A protein surface that mixes charged side chains with exposed hydrocarbon poses an awkward chemical problem. A binder has to cover the greasy parts while replacing the hydrogen bonds that polar groups would otherwise make with water. The surface here, built from strands and helices, belongs to a HicB family antitoxin from a Bifidobacterium type II toxin-antitoxin system, and the binder is a nanobody.

Target: MKKLKKIKAICRRSDNWWAIEVPEIPGLYTQARRLDQVEDEVRDAARMLGVAPIEIQIDVRIDDDTRQMVDELFAKRTEARKAQEEASRLTRSAVVALRGKGLTVRDVEAMTGVSPQRVSALQHA

Starting nanobody: DVQLVESGGGLVNPGGSLRLSCAASGRTSSDYALGWFRQAPGKEREFVVAIKSSGSTYDAVSLEGRFTISRDNAKNTVYLQINSLRPEDTAVYYCASTYAFGSIIYPSPPSALYWGQGTLVTVSS

Predicted starting complex, target first:
Amino acid sequence: MKKLKKIKAICRRSDNWWAIEVPEIPGLYTQARRLDQVEDEVRDAARMLGVAPIEIQIDVRIDDDTRQMVDELFAKRTEARKAQEEASRLTRSAVVALRGKGLTVRDVEAMTGVSPQRVSALQHA
Amino acid sequence: DVQLVESGGGLVNPGGSLRLSCAASGRTSSDYALGWFRQAPGKEREFVVAIKSSGSTYDAVSLEGRFTISRDNAKNTVYLQINSLRPEDTAVYYCASTYAFGSIIYPSPPSALYWGQGTLVTVSS
């Protein structure tokens, strides 16, 4: 059994399946219904060709329209994640500042929506 | 909150080698890998290589294996070794925390949550 350190499984959409080719293993063409099945399908096909890859990199190839749709999804998720992190920083800063001005934990809750227990935790963190 | 600081860029002769470093601070999740993108003058930022905390690596097929990523977990630092440098490798190299879904890295700039400021690599022509 010939061992290969790393191979690349190039996956292209074909109807309702992923068509898979591995350039490092001549003659290896296989398919999978789902991307999470690709590694097992490639290892099975490679074994039948006398090859045992150690690592498989899955390289998904899709059309430009689908790529743009997925790119927009990630861009929006990234914006949302960053906005949430900034709001958390601002919440901590506001709680500390308001308590430093002498506001009670209940008044801080009324102004920020942060529970008194959370206000106390943020002060001692 | 992750901060990424690159270093190691400079001017090199064709055929030479260069090692870039990216020091990461802050908390990362298992859904993100650390890696490198690059942007040549007049071109869009493109994926180069990434490494997951498991040590699994992913590289752009078009780069022909000339780019090797490694990780020093004790220093929370990733390194990019660039060999056989060519004039077309001239670019600003960015360290990034990029999305990794299962065994798949989506090699697109929108999938990166955190970016370093970049380090310039110039290969003389």
């Amino acid at each position: 059994m010939k061992k290969l350190k790393k191979i690349k499984a190039i996956c292209r959409r074909s109807d309702n399946w992923w068509a898979i080719e591995v350039p490092e293993i001549p003659g290896l063409y296989t398919q999978a219904r789902r991307l999470d099945q690709v590694e097992d399908e490639v290892r099975d096909a490679a074994r039948m060709l006398g090859v045992a890859p150690i690592e498989i990199q899955i390289d998904v190839r899709i059309d430009d329209d689908t790529r743009q749709m997925v790119d927009e999804l990630f861009a929006k998720r990234t914006e949302a994640r960053k906005a949430q992190e900034e709001a958390s920083r601002l919440t901590r800063s506001a709680v500390v500042a308001l308590r430093g001005k002498g506001l009670t934990v209940r008044d801080v809750e009324a102004m920020t929506g942060v529970s008194p227990q959370r206000v106390s935790a943020l002060q001692h963190a | 909150d992750v901060q990424l600081v690159e270093s190691g860029g400079g001017l090199v002769n064709p055929g030479g080698s260069l090692r870039l470093s990216c020091a990461a601070s802050g908390r990362t999740s298992s859904d993100y890998a650390l890696g490198w993108f690059r942007q040549a003058p007049g071109k869009e930022r493109e994926f180069v290589v990434a490494i997951k905390s498991s040590g699994s690596t992913y590289d752009a097929v078009s780069l022909e294996g000339r780019f090797t990523i490694s990780r020093d977990n004790a220093k929370n630092t990733v390194y990019l070794q660039i060999n056989s440098l060519r004039p077309e490798d001239t670019a600003v190299y960015y360290c990034a925390s990029t999305y990794a879904f299962g065994s798949i890295i989506y090699p697109s700039p929108p999938s990166a949550l955190y970016w370093g400021q970049g380090t310039l690599v110039t290969v003389s022509s």

All structures and outcomes here are computed, with effects on binding predicted by scoring modelled interfaces. Each mutant is built on the incumbent, the best design so far, and compared with it. Mutations are always in the nanobody, and numbering runs sequentially along each chain.

## Mutant 1

Problem: The nanobody's S56, in CDR2, grazes target E55, while Y106, in CDR3, rests on target F74. What does S56T+Y106G do?

Solution: The mutant is far inferior by the score and has no reliable pose. Glycine removes an aromatic ring and loosens the loop, a likelier cause than threonine's extra methyl group.

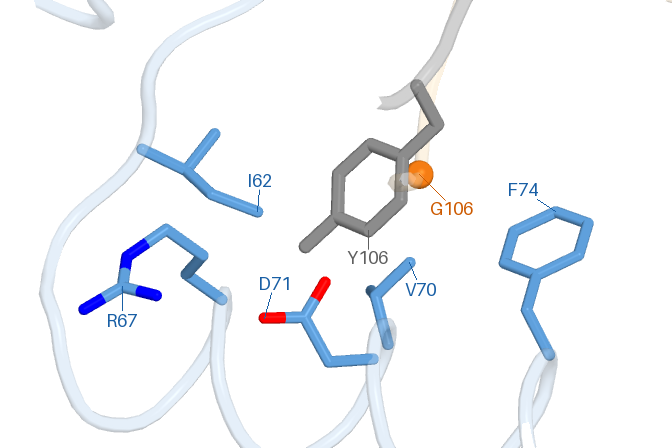
Y106G near target V70, D71 and F74, with the old side chain gray, the new residue orange and target residues blue. Only one of the repeated predictions is pictured each time, with dashes for its possible hydrogen bonds; the description keeps to bonds found in a majority of the models.

## Mutant 2

Problem: In CDR3, T98 has no steady contact, while P110 lies against target D71 and A75 and makes a backbone hydrogen bond to target T78. How does T98I+P110A fare?

Solution: It ties with the incumbent, which stays. I98 makes no steady contact either. A110 keeps proline's contacts and adds target F74, so the proline ring seems dispensable.

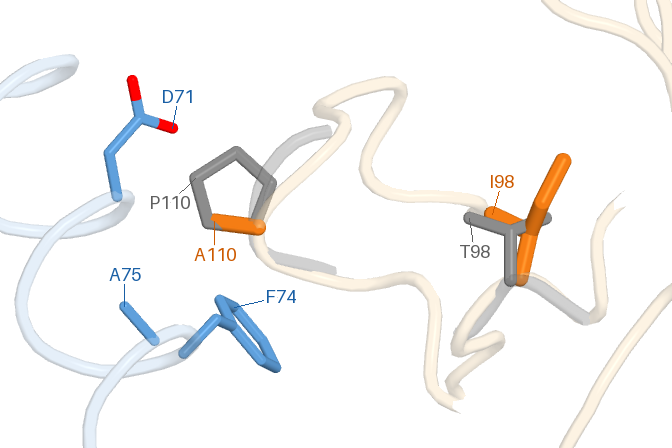
T98I+P110A with target D71, F74 and A75.

## Mutant 3

Problem: T57, in CDR2, hydrogen-bonds to target K6 and, through backbone, to both K6 and E55. Y106 touches target F74. What follows from T57R+Y106D?

Solution: By the score, this one is far inferior, and its placement is uncertain. Arginine would bring positive charge near the target's lysine, and aspartate would put negative charge beside a hydrophobic ring. Either could be costly.

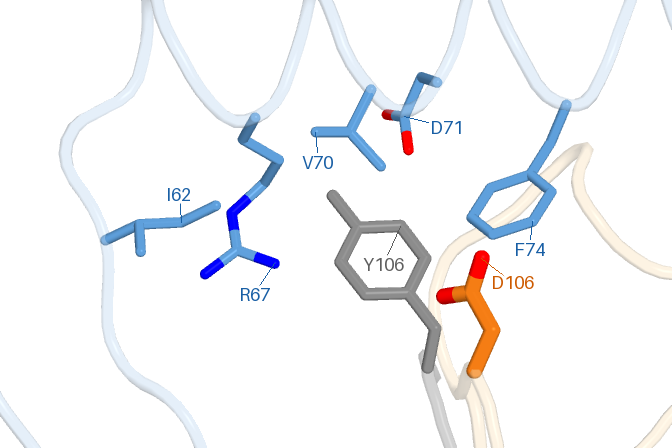
Y106D laid onto the earlier design's pose, near target V70, D71 and F74.

## Mutant 4

Problem: Beside T57 and its bonds to target K6 and E55, the nanobody's Y58 leans on target Q57. What about T57W+Y58N?

Solution: The pair is inferior by the score, with no dependable pose. Tryptophan may crowd the space threonine fills, while asparagine offers less packing surface than tyrosine.

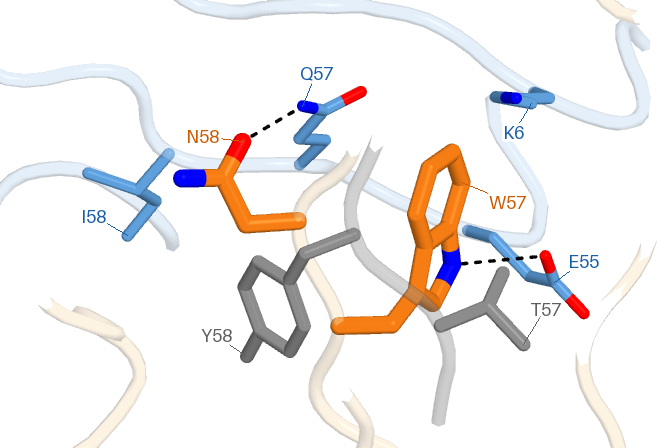
T57W+Y58N with target K6, E55 and Q57.

## Mutant 5

Problem: Y106 and P110 both face a target helix, the first at F74 and the second at D71, A75 and T78. Where does Y106F+P110K land?

Solution: The score is essentially unchanged, so the incumbent remains. F106 packs against target R67, V70 and F74, while K110 retains only A75. The nanobody's S108 loses its hydrogen bond to target D71, and its S29 gains one to target R81. Gains and losses may cancel.

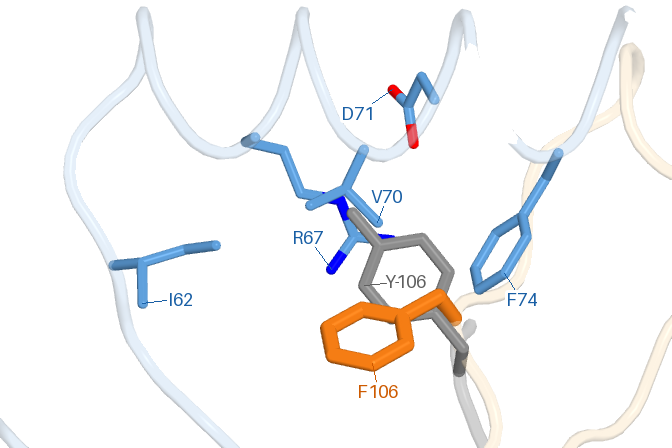
Y106F with target R67, V70 and F74.

## Mutant 6

Problem: S53, in CDR2, has no steady partner. P110 meets target D71, A75 and T78, and L113, in CDR3, spans target T78, R81 and K82. What comes of S53W+P110S+L113A?

Solution: Another tie leaves the incumbent in place. W53 finds no partner, S110 hydrogen-bonds to target D71, and A113 trades leucine's contacts for a backbone bond to target R81. New bonds from the nanobody's S103 and I105 to the target's strand backbone may offset the lost packing.

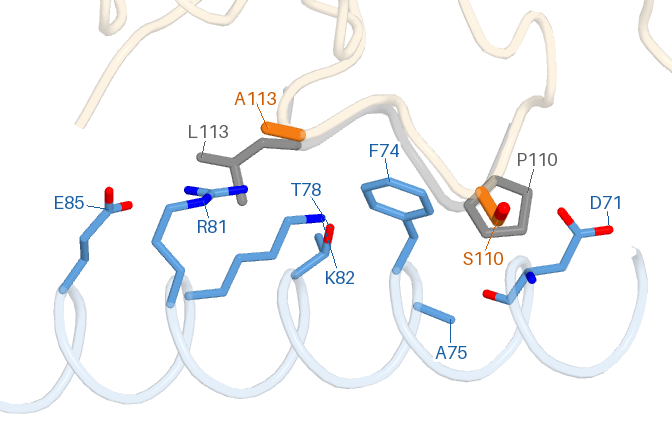
P110S+L113A with target D71, T78, R81 and K82.

## Mutant 7

Problem: The nanobody's Y58 packs against target Q57, and T98 has no lasting contact. What happens with Y58F+T98V, which removes a hydroxyl from each?

Solution: The mutant is superior by the score and becomes the incumbent. F58 keeps the contact with target Q57, and V98 still has none. The nanobody's I105 now touches target Q57 and pairs backbone to backbone with target I58. Y106 sits against target I62 and V70, hydrogen-bonding to D71 and the backbone of R67. CDR3 may be better seated, though neither mutation can be credited alone.

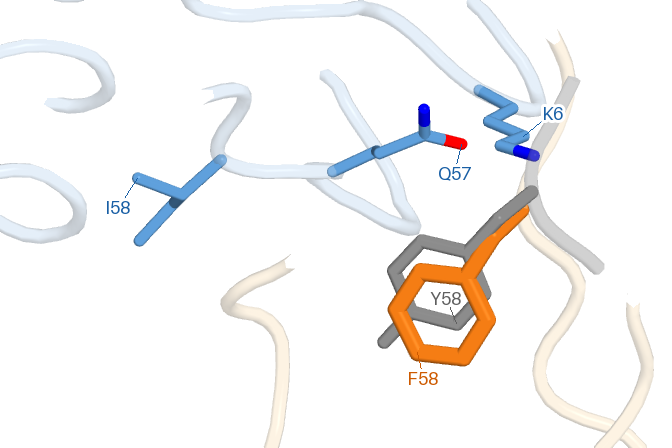
Y58F with target K6, Q57 and I58.

## Mutant 8

Problem: Y32, in CDR1, has no steady contact. Y106 engages target I62, R67, V70 and D71, and S111 touches target F74. How does Y32F+Y106F+S111A compare?

Solution: Removing these three hydroxyls gives a design inferior by the score. F32 remains unengaged and A111 keeps its contact, but F106 only brushes target R67, and the nanobody's I105 loses its pairing with target I58. Y106F was tolerated in mutant 5, so any cost probably depends on the pose or the accompanying mutations.

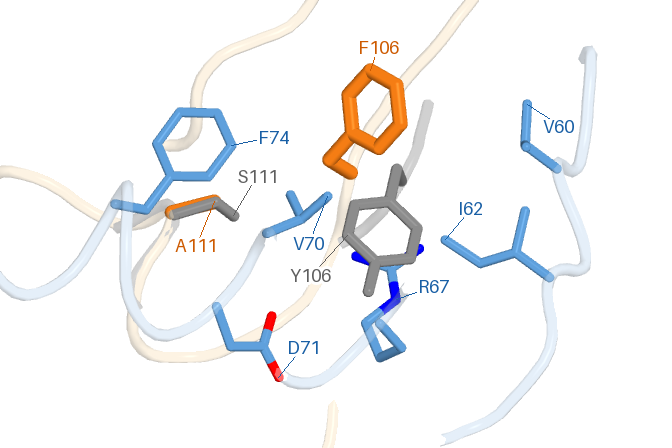
Y106F+S111A with target R67, D71 and F74.

## Mutant 9

Problem: The nanobody's T57 bonds to target K6 and E55, and its F58 covers target Q57. What is the effect of T57V+F58D?

Solution: The score marks it as far inferior, and no convincing pose emerges. Valine has threonine's shape without the hydroxyl, while aspartate replaces a ring with a charge. Both changes plausibly disturb CDR2's fit.

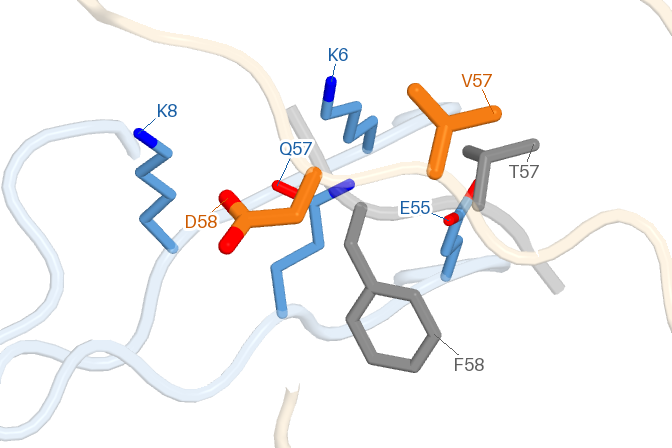
T57V+F58D with target K6, E55 and Q57.

## Mutant 10

Problem: Alongside T57's bonds to target K6 and E55, the nanobody's D59 forms salt bridges with target K6 and K8. Y114, in CDR3, packs against target E85 and hydrogen-bonds to it. What does T57I+D59N+Y114W bring?

Solution: This mutant is far inferior by the score. I57 keeps only a backbone bond to target K6. N59 hydrogen-bonds to target K6 and Q57 but cannot form salt bridges, and W114 has no steady contact. The loss of polar partners at both ends of the site is a likely explanation.

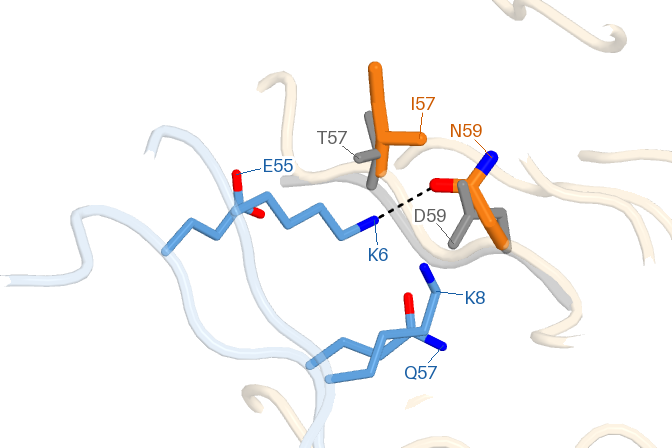
T57I+D59N with target K6, K8, E55 and Q57.

## Mutant 11

Problem: The nanobody's D59 bridges target K6 and K8, S103 pairs with the backbone of target I58, and Y106 meets target I62, R67, V70 and D71. How does D59F+S103I+Y106H do?

Solution: It proves far inferior by the score, without a trustworthy pose. Phenylalanine cannot balance the lysines' charge, isoleucine adds bulk at the strand, and histidine is smaller and more polar than tyrosine. Their effects cannot be separated.

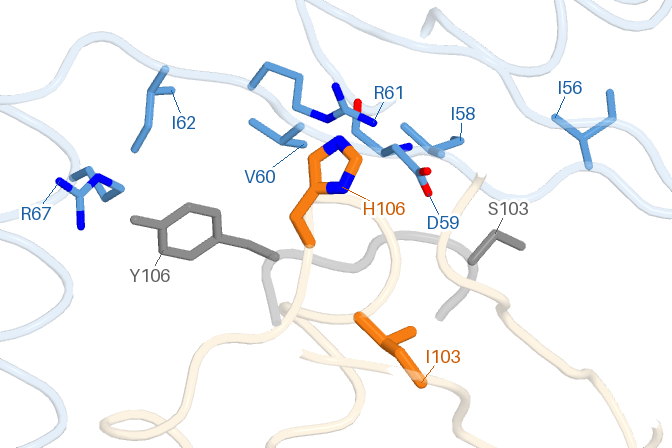
S103I+Y106H laid onto the earlier design's pose, near target I58, V60, I62 and R67.

## Mutant 12

Problem: T57 bonds to target K6 and E55. In CDR3, Y99 rests on target F74 and S108 hydrogen-bonds to target D71. What results from T57V+Y99F+S108D?

Solution: The result is far inferior by the score, and the pose is unresolved. D108 would face another carboxylate, which should repel it. Every mutant replacing T57 has now fallen behind, though always with other mutations present.

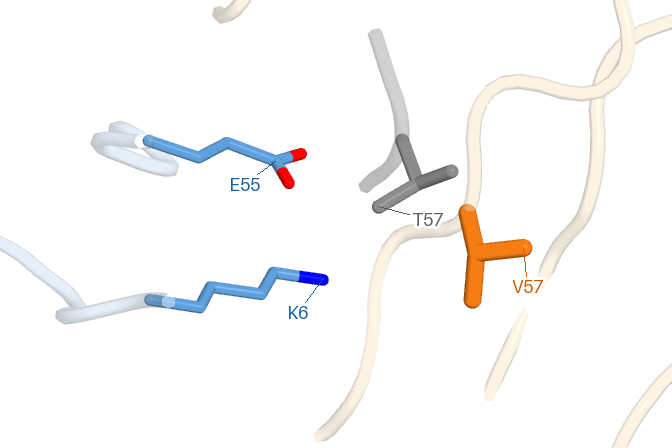
T57V with target K6 and E55.

## Mutant 13

Problem: The nanobody's F58 touches target Q57, S103 pairs with target I58, and P110 lies on target D71 and A75. What about F58K+S103N+P110N?

Solution: By the score, it is far inferior despite new polar contacts. K58 forms a salt bridge with target D59, N103 bonds to target E39, and N110 bonds to target D71 and T78. However, the nanobody's T57 loses target K6 and its D59 loses target K8. Those links to the lysines may be worth more than their replacements.

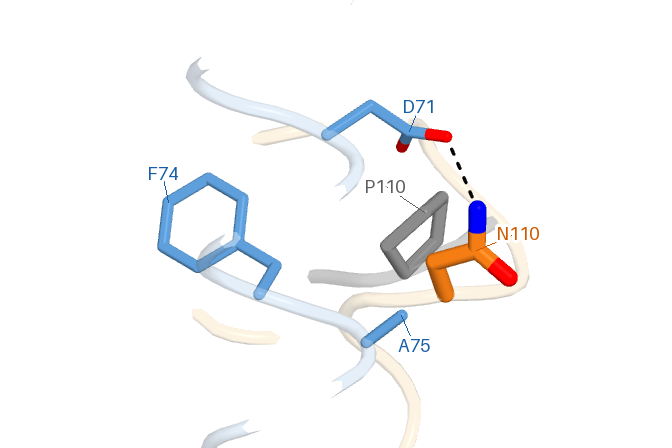
P110N with target D71, F74 and A75.

## Mutant 14

Problem: In CDR3, I104 packs against target I58. I105 touches target Q57 and D59 and pairs with the backbone of target I58 and V60. What does trimming both with I104V+I105V do?

Solution: The trimmed design is inferior by the score. V104 packs against target I58 and V60 and takes over the backbone bond to V60, while V105 merely grazes target R67. The nanobody's S103 also lets go of target I58, suggesting that the loop slips along the strand.

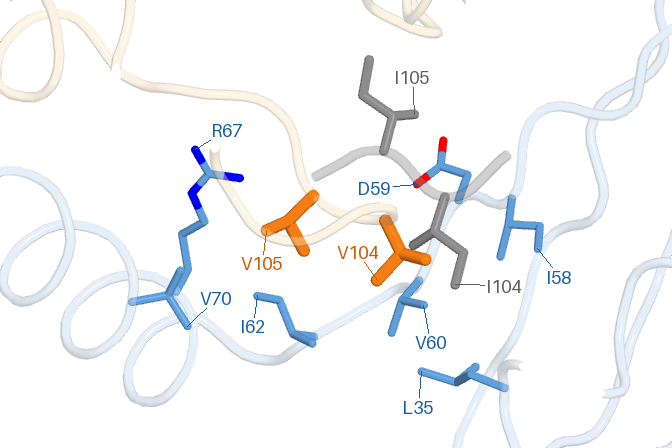
I104V+I105V with target I58, V60 and R67.

## Mutant 15

Problem: S56 skims target E55, and Y106 contacts target I62, R67, V70 and D71. How does S56T+Y106W fare?

Solution: The two designs score about level, and the incumbent stays. T56 remains peripheral. W106 packs against target R67, V70 and F74 and still hydrogen-bonds to D71, so a large ring seems to suit this spot. The tolerance of S56T here also points to Y106G as the trouble in mutant 1.

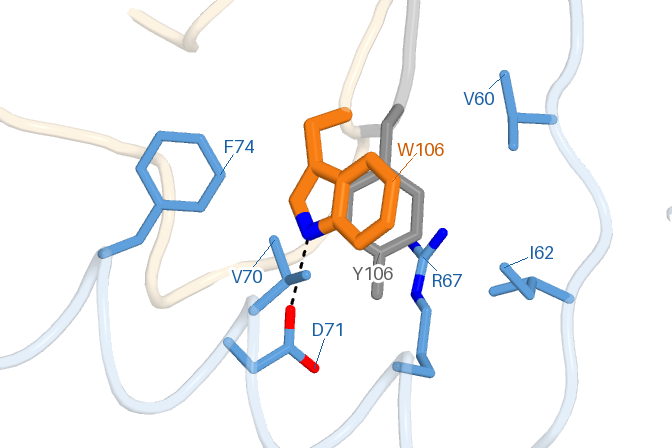
Y106W with target R67, V70, D71 and F74.

## Mutant 16

Problem: I104 sits on target I58, and P110 on target D71 and A75. What happens when I104W+P110R enlarges both?

Solution: The larger pair is inferior by the score. W104 covers target I58 and V60, while R110 touches target D71 without forming a salt bridge and makes a backbone bond to target T78. The nanobody's I105 loses its strand pairing. Added bulk may displace the loop, though the contacts do not settle the cause.

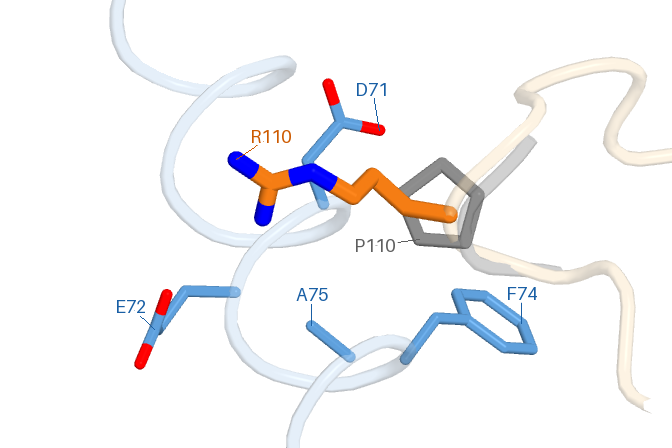
P110R with target D71, E72 and A75.

## Mutant 17

Problem: Y32 has no steady contact, S103 packs and pairs with target I58, and L113 lies on target T78 and R81. Where does Y32F+S103G+L113V land?

Solution: It is superior by the score and replaces the incumbent. F32 and V113 only brush the target helix, and G103 has no steady contact. Elsewhere, the nanobody's T57 gains a hydrogen bond to target E55, F58 reaches target D59, and Y99 bonds to the backbone of target T78. Smaller side chains may let the loops resettle. Yet I105 loses its pairing with target I58 and Y106 its bond to target R67, so the contacts explain the gain only partly.

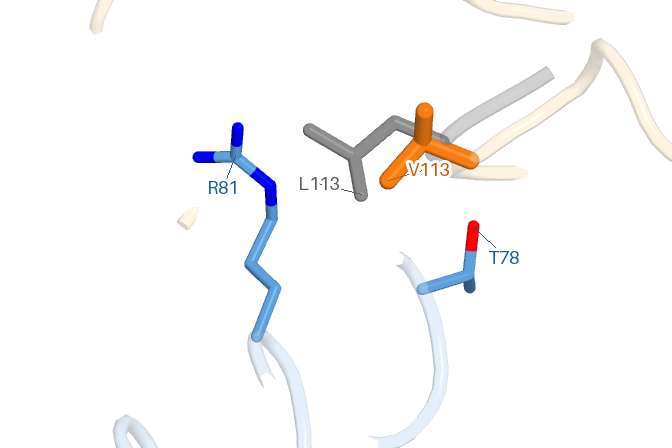
L113V with target T78 and R81.

## What the target wants

The best design is mutant 17, which carries Y32F+Y58F+T98V+S103G+L113V. It is far superior to the start by the score, and its predicted interface is moderately confident.

Final nanobody: DVQLVESGGGLVNPGGSLRLSCAASGRTSSDFALGWFRQAPGKEREFVVAIKSSGSTFDAVSLEGRFTISRDNAKNTVYLQINSLRPEDTAVYYCASVYAFGGIIYPSPPSAVYWGQGTLVTVSS

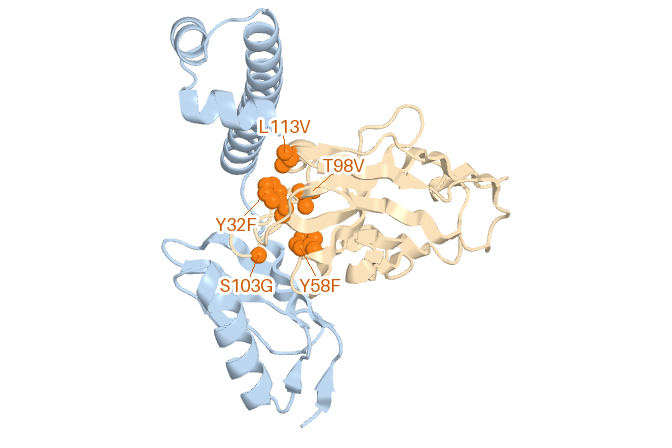
The final complex, with the target pale blue, the nanobody pale orange and side chains that differ from the start as orange spheres.

In CDR2, the predictions favor a small hydroxyl-bearing residue at 57 for target K6 and E55, an aromatic ring at 58 over target Q57, and a carboxylate at 59 for target K6 and K8.

In CDR3, they favor isoleucine at 104 against target I58 and V60, and a large aromatic at 106 near target V60, I62 and F74. The nanobody's Y99, F101 and S111 also gather around that phenylalanine. Polar contacts complete the modelled interface: nanobody S108 with target D71, Y114 with target E85, and D1 with target R89. Position 110 accepts several side chains, and strand pairing by I105 appears optional, since the best design lacks its bond to target I58.

The predictions argue against losing the hydroxyl at 57 or the charge at 59, putting a charge at 58, using a small or strongly polar residue at 106, and placing an acid opposite target D71. Because every mutant combines mutations, each of these preferences remains an inference.